# Editing a minibinder against a NUDIX domain protein

The target is a NUDIX domain-containing protein, possibly just one domain of it. Its site spans a strand around D74 and T75, a helix from D133 to R138, and nearby loops.

Target sequence: MSEVLVVAKAYAYVTRPTSESSLLLFEHPHPDKGIQVPKGGIEDGEDPREAVVRELREETGIDAHREVSFLAEDTWEHPEKQKRYRRHFFRVTVEDSRDEWVHTVTGSGSDAGDDYRCFFADPTEVRVDADMDDYLDRL

The binder is a helical miniprotein of 91 residues.

Starting binder: MSEEEVKKLLEELEKEDDKSEAKYIANNAYYEGKVNVIELLKAMIAFTESQIKRAKEELPENSRRRRLFLNSQERALEKLKKALEKLEKSQ

Folding the sequences together gives this model.
Amino acid sequence: MSEVLVVAKAYAYVTRPTSESSLLLFEHPHPDKGIQVPKGGIEDGEDPREAVVRELREETGIDAHREVSFLAEDTWEHPEKQKRYRRHFFRVTVEDSRDEWVHTVTGSGSDAGDDYRCFFADPTEVRVDADMDDYLDRL
Amino acid sequence: MSEEEVKKLLEELEKEDDKSEAKYIANNAYYEGKVNVIELLKAMIAFTESQIKRAKEELPENSRRRRLFLNSQERALEKLKKALEKLEKSQ
């Protein structure tokens, strides 16, 4: 009996071979949001690996990757908002030379058209929004 | 909710080393109606506290892995405790 809607989500921990301690992050323009990793919903019939690559392109403009490897999967319950996600976390290796840029989000989601300030930074020195950093220790 | 089901959940979580599996186990118990949301939050708090303690005992001081783990889990613990307090206050 399936009584609770669970939304499937994919999260990208994006690193570069030249600086493996740096992680791709972005600043969300909405004031209630913090620094995040690329993430988004997995569409019907979509492989979670395909989803994470698509979301990376949509949210940051990075269109090429070397490798995508699975890190973790869990069920996440939002402690205050009665939201439930099935989360899939991937390591994504890229060779993008940009250290900081602004990308206008594409795709059909509610964030389409927002400007994300993307940057690479060491996550031990930058506070990543809670729960999105759950599996950084597996990198 | 029976005290027996909560005890079973806590015993299962105590054996589990993997955070992702622990979340799966606890959320399934809640989803199946074996524990309520307050019991779920208490179980996850206990598990998270245990994981933080283990990391401090087992991982090298000042290691990058320990820093990343503690950064995320201490904040997660605070959020769980805040959510529990809010729910208990509203009931």
């Amino acid at each position: 009996m399936s009584e609770v809607l669970v939304v499937a989500k994919a999260y990208a921990y994006v690193t570069r071979p030249t600086s493996e301690s740096s992680l791709l992050l972005f600043e969300h323009p909405h004031p209630d949001k913090g620094i995040q990793v690329p993430k988004g919903g997995i569409e019907d019939g979509e492989d979670p690996r395909e989803a994470v690559v698509r979301e990376l392109r949509e949210e940051t403009g990075i269109d090429a990757h070397r490798e995508v490897s699975f890190l973790a999967e869990d069920t996440w319950e939002h402690p205050e908002k009665q939201k439930r996600y099935r989360r899939h976390f991937f390591r994504v290796t890229v060779e993008d030379s940009r250290d900081e840029w602004v990308h206008t989000v594409t795709g059909s989601g509610s964030d389409a058209g927002d400007d994300y300030r993307c940057f690479f930074a060491d996550p031990t020195e930058v506070r990543v929004d809670a729960d999105m950093d759950d599996y950084l220790d597996r990198l | 909710m029976s005290e027996e089901e909560v005890k079973k959940l806590l015993e299962e979580l105590e054996k589990e080393d993997d955070k992702s599996e622990a979340k799966y186990i606890a959320n399934n118990a809640y989803y199946e109606g074996k524990v309520n949301v307050i019991e779920l939050l208490k179980a996850m708090i206990a598990f998270t506290e245990s994981q933080i303690k283990r990391a401090k005992e087992e991982l090298p001081e000042n290691s990058r892995r320990r820093r990343l783990f503690l950064n995320s889990q201490e904040r997660a613990l605070e959020k769980l405790k805040k959510a529990l307090e809010k729910l208990e206050k509203s009931q």

All structures and outcomes here are computed, not measured. Each variant is built on the running best and compared with it. Edits always refer to binder residues.

## Helices 3 and 4 and the strand edge

M44, in helix 3, has no steady contact with the target. Should M44F be avoided? Here, yes: predicted binding drops, and the binder can no longer be placed reliably. The contacts do not explain why, and the starting design stays.

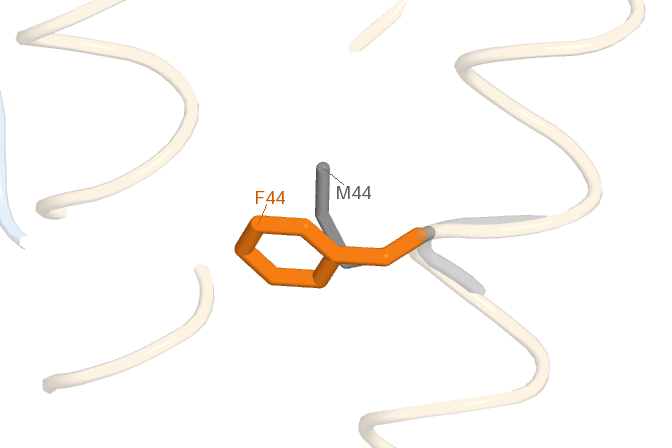
M44F overlaid on the earlier pose, with the old side chain gray and the new one orange; target residues, blue in these close-ups, are too distant to appear. Only one of the repeated predictions is pictured each time, with dashes for its possible hydrogen bonds; the text goes by what most predictions agree on, which may be fewer bonds.

S72, in helix 4, rests against target D133. Does S72A make the binder bind better? No, it is predicted to bind worse, with an uncertain pose. Alanine lacks the hydroxyl, which may be useful beside the target's aspartates.

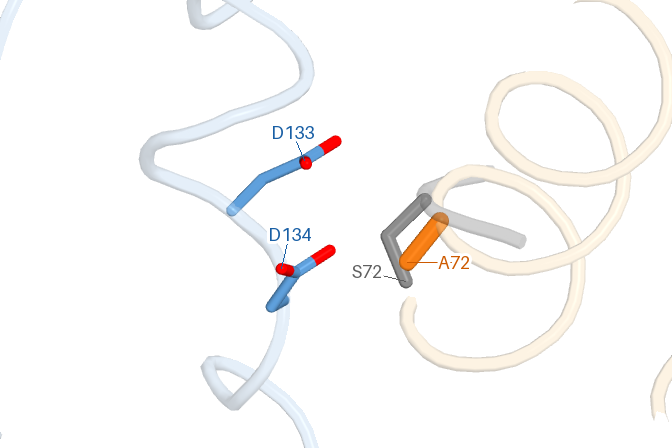
S72A with target D133 and D134.

N27, in helix 2, lies against target T75. In helix 4, R67 touches target T124, while R65 and A83 only graze D137 and P79. How does N27S+R65K+R67K+A83Q compare with the running best? Its predicted affinity is far higher, and all four edits carry forward.

S27 hydrogen-bonds to target E77 and R84. Binder Y24 now lies on target D74 and T75 and hydrogen-bonds to E73. The lysines keep the arginines' contacts, and Q83 has no steady partner. The smaller serine may let helix 2 settle against the strand, though no edit is tested alone.

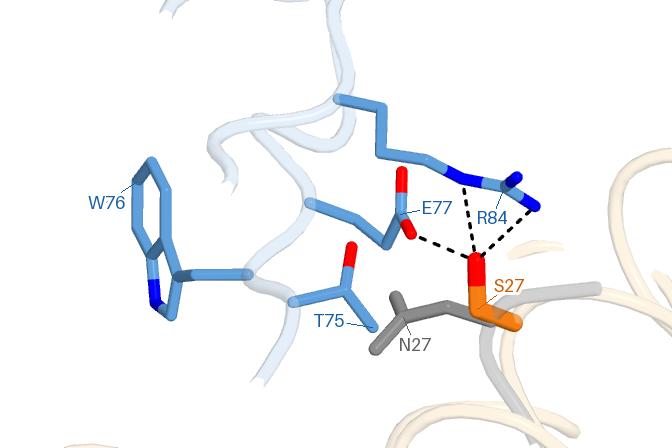
N27S with target T75, W76, E77 and R84.

## The aspartates and their neighbors

K23 forms salt bridges with target D74 and D134, as R75 does with D133 and K79 with D131. F69 leans on target D137. Should K23E+F69Y+R75K+K79S be avoided? Yes, predicted binding falls sharply, and no dependable pose emerges. Putting a negative charge between aspartates at position 23 is a likely cause, as is removing the positive charge at 79, but their shares are unknown.

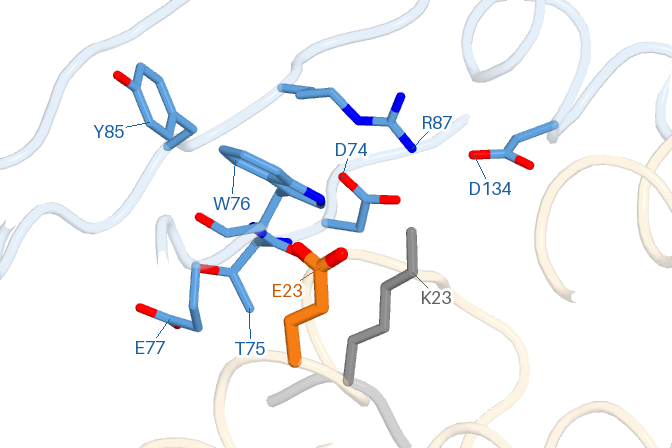
K23E overlaid on the earlier pose, with target D74 through E77, Y85, R87 and D134.

Y24 covers target E73 through T75 and hydrogen-bonds to E73, while M44 still has no steady partner. Does Y24I+M44F improve binding? No, modelled binding is weaker. I24 touches only D74, F44 finds no lasting contact, and binder K79 no longer packs against target D131. Losing tyrosine's ring and hydroxyl may hurt, but M44F was also unfavorable alone.

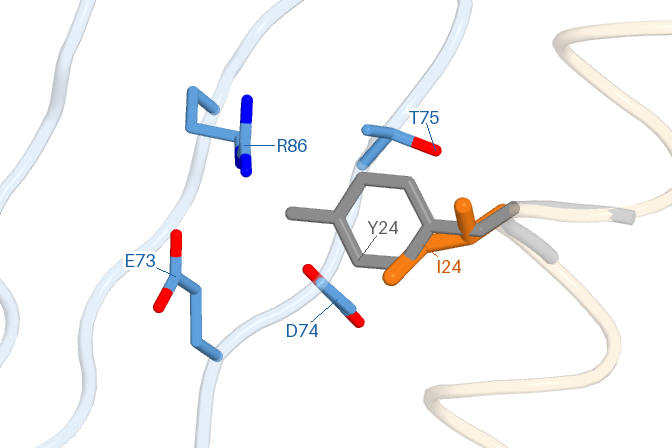
Y24I with target E73, D74, T75 and R86.

In helix 4, F69 touches target D137, N71 brushes P123, T124 and D133, K79 pairs with D131, and Q83 is free. Where does F69N+N71K+K79R+Q83M stand against the running best? It falls far short in predicted affinity.

Yet N69 hydrogen-bonds to target D137 and K71 to the V126 backbone, R79 keeps the salt bridge, and M83 reaches P79. Elsewhere, hydrogen bonds from binder Y24 to E73 and from binder Q73 to D134 disappear. The contacts do not clearly account for so large a drop, and new hydrogen bonds evidently guarantee nothing.

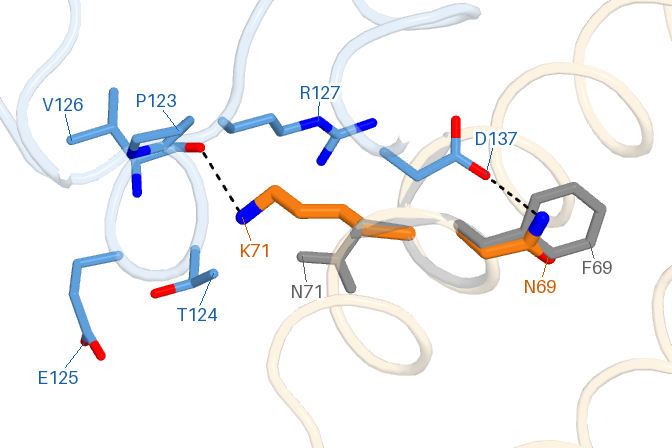
N71K and F69N with target P123 through R127 and D137.

## Around target R84 and P79

Y31, in helix 2, lies against target R84, and L87, in helix 4, only skims E80. Is Y31N+L87T one to avoid? Yes, computed binding drops steeply, leaving the pose in doubt. Both new residues are less inclined to form helices, which could matter as much as any lost contact.

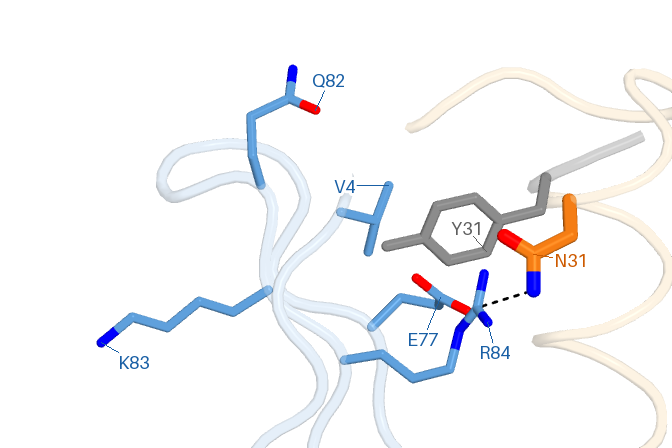
Y31N with target V4, E77, Q82, K83 and R84.

V37, in helix 3, touches target P79. Does V37M make the binder bind better? Yes, predicted binding goes up, and this variant becomes the running best.

M37 stays on P79. Binder Q83 joins it there, L40 meets target E77, and K86 meets target E80, although the hydrogen bond from Y24 to E73 is lost. The longer, flexible methionine probably fits the proline better and helps its neighbors settle around this loop.

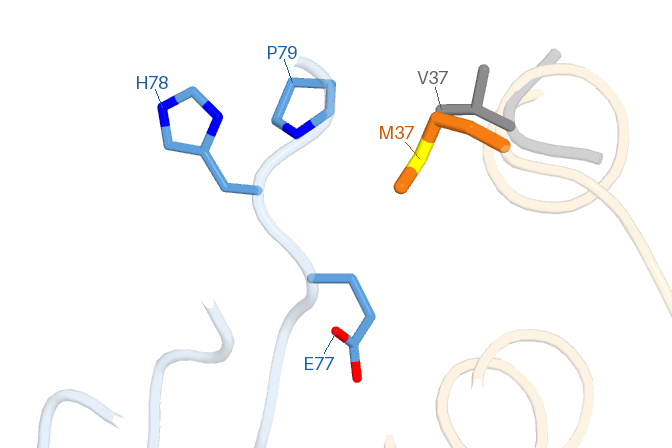
V37M with target E77, H78 and P79.

## Both ends of the site

Y24 and S27 rest on target T75 and E77. At the other end, R64 forms a salt bridge with target D122 and hydrogen-bonds to the S21 backbone, and both it and K67 touch T124. How does Y24A+S27T+R64K+K67Q compare? Its predicted affinity is far below that of the running best, with no reliable placement. Lysine keeps the charge at 64 but may not reproduce arginine's hydrogen bonding, and branched threonine may crowd the strand. Neither explanation is isolated.

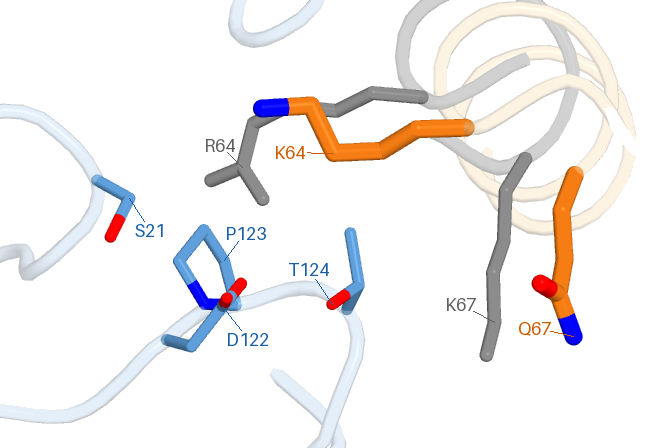
R64K and K67Q overlaid on the earlier pose, with target S21, D122, P123 and T124.

Neither M44 nor A76, in helix 4, makes steady contact with the target. Should M44F+A76G be avoided? No, it boosts predicted binding, and both edits are kept.

F44 now packs against target W76, as does binder A26, while G76 has no steady contact. Binder S72 gains a hydrogen bond to target D134 as Q73 loses its own, and Y24 leaves T75. Phenylalanine suits a tryptophan partner, so why did earlier variants with it fare poorly? Removing the methyl at binder position 76 may make room for the ring, or M37 may have prepared the fit. The benefit seems to depend on context and cannot be assigned to either edit alone.

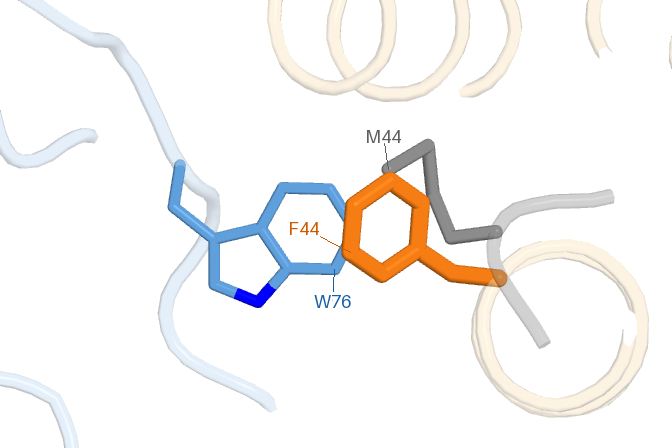
M44F with target W76.

K23 now touches target W76 as well as pairing with D74 and D134. S72 hydrogen-bonds to target D134, E78 pairs with R127, and E32 has no steady partner. Does K23R+E32G+S72R+E78V strengthen binding? No, it is predicted to bind much worse, and its pose is unresolved. Arginine may be too bulky at 72, and valine cannot form the salt bridge at 78. Any of the four edits could contribute.

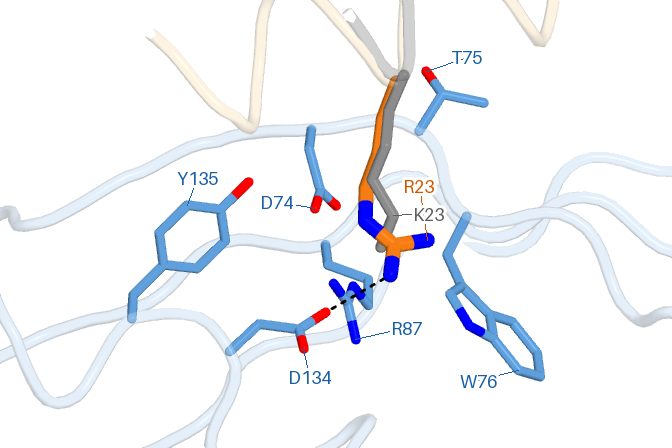
K23R with target D74, T75, W76, R87, D134 and Y135.

S20, in helix 2, hydrogen-bonds to the backbone of target E73 and touches Y135, while R54, in helix 3, makes no steady contact. How does S20A+R54K measure up? It closely matches the running best in predicted affinity and is not adopted. A20 still touches Y135 and K54 remains free, suggesting that the serine's hydrogen bond adds little.

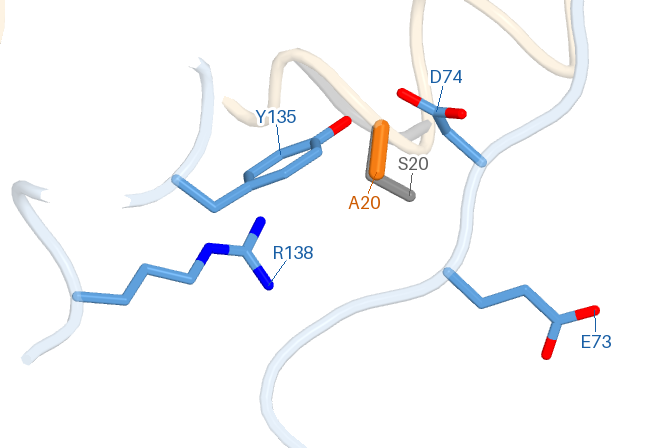
S20A with target E73, D74, Y135 and R138.

## Along the strand from W76

Y31 lies against target V4 and R84, and K79 pairs with target D131. Should Y31L+K79I be avoided? Yes, predicted binding drops heavily, and the pose becomes unreliable. Isoleucine puts a nonpolar group where a salt bridge was, a plausible cost, although leucine may also suit the R84 surface poorly.

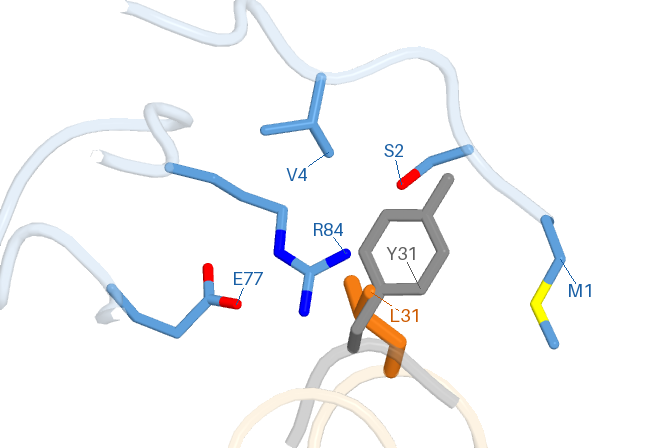
Y31L overlaid on the earlier pose, with target M1, S2, V4, E77 and R84.

Besides Y31 on target V4 and R84, consider L40 on W76 and E77, R64 paired with D122, and L68 nestled among P123, T124, L136 and D137. Does Y31F+L40E+R64H+L68K help? No, modelled binding is far weaker, with no trustworthy pose. Charges replace two packed leucines, and histidine is unlikely to sustain the salt bridge. With so much altered, we learn little about Y31F itself.

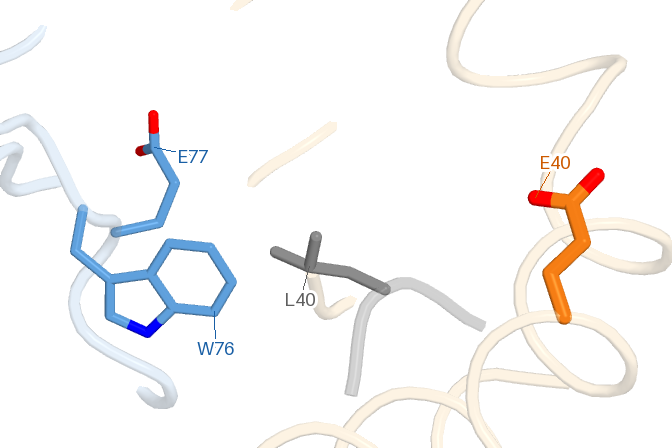
L40E overlaid on the earlier pose, with target W76 and E77.

L40 and F44 both pack against target W76, and L40 also touches E77. How does L40D+F44V compare with the running best? It falls far short in predicted affinity and cannot be placed with confidence. Aspartate brings a like charge near E77, and valine is much smaller than phenylalanine, so the pair probably undoes the nonpolar cover over W76.

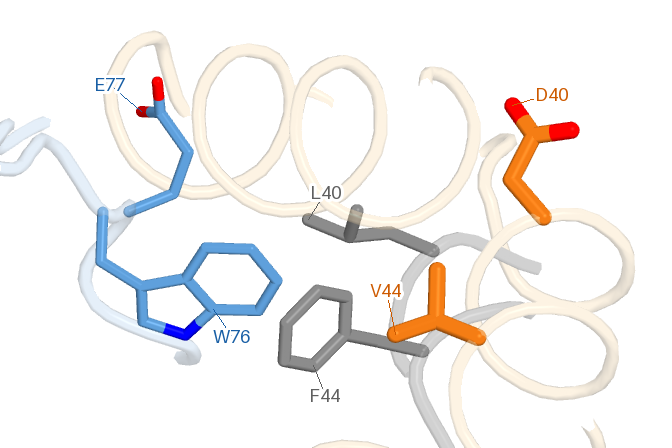
L40D and F44V overlaid on the earlier pose, with target W76 and E77.

Return to Y31, resting on target V4 and R84. Should Y31Q be avoided? Not necessarily: it is predicted to be about neutral, and the running best stays. Q31 still touches R84 and gains a hydrogen bond to target E77, while binder S27 and N28 lose theirs to R84. These changes may cancel out. A ring is apparently not essential here, so the earlier losses may reflect the particular replacements or their companion edits.

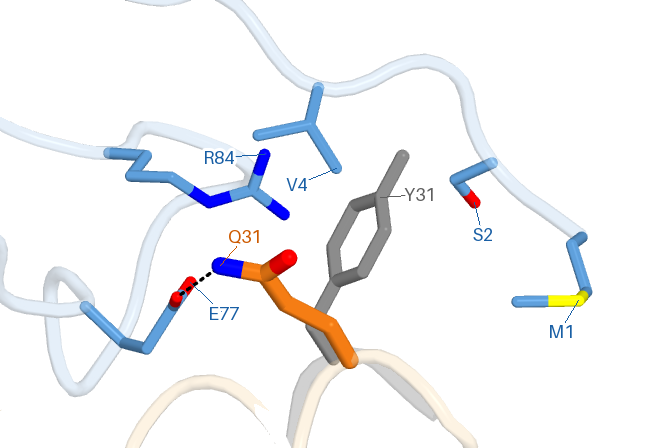
Y31Q with target M1, S2, V4, E77 and R84.

## What this target wants

The best design carries N27S+V37M+M44F+R65K+R67K+A76G+A83Q. It is predicted to bind far better than the start, with a confidently modelled interface.

Final binder: MSEEEVKKLLEELEKEDDKSEAKYIASNAYYEGKVNMIELLKAFIAFTESQIKRAKEELPENSRKRKLFLNSQERGLEKLKKQLEKLEKSQ

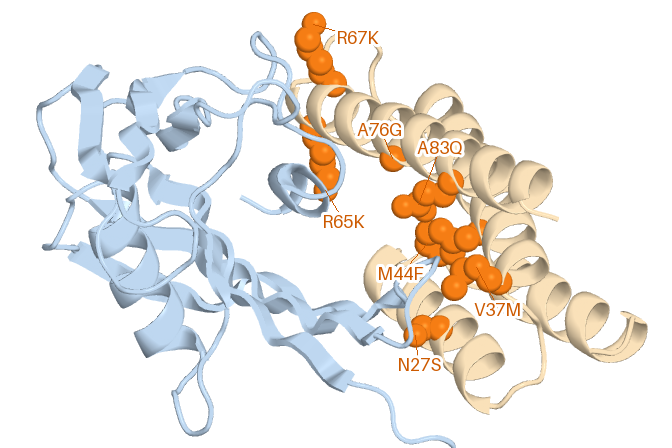
The final complex, with the target pale blue, the binder pale orange, and side chains that differ from the start as orange spheres.

The predictions favor nonpolar binder residues along the target's strand and the loop that follows: L40 and F44 on W76, with F44 accompanied by G76, and M37 on P79. L68 supplies another nonpolar contact near target P123 and L136. Small polar residues suit the hydrogen-bonding positions, with S27 facing target E77 and R84, and S72 beside D133 and D134.

Around these, the favored designs keep complementary charges: binder K23 for target D74 and D134, R64 for D122, R75 for D133, K79 for D131, and E78 for R127. Support for most of these positions comes from combined edits, so their individual weights are uncertain. Position 31 tolerates glutamine, and position 20 appears to tolerate alanine.

The predictions argue against acids at binder positions 23 and 40, a charge at 68, loss of the charge at 79, and loss of the serine at 72.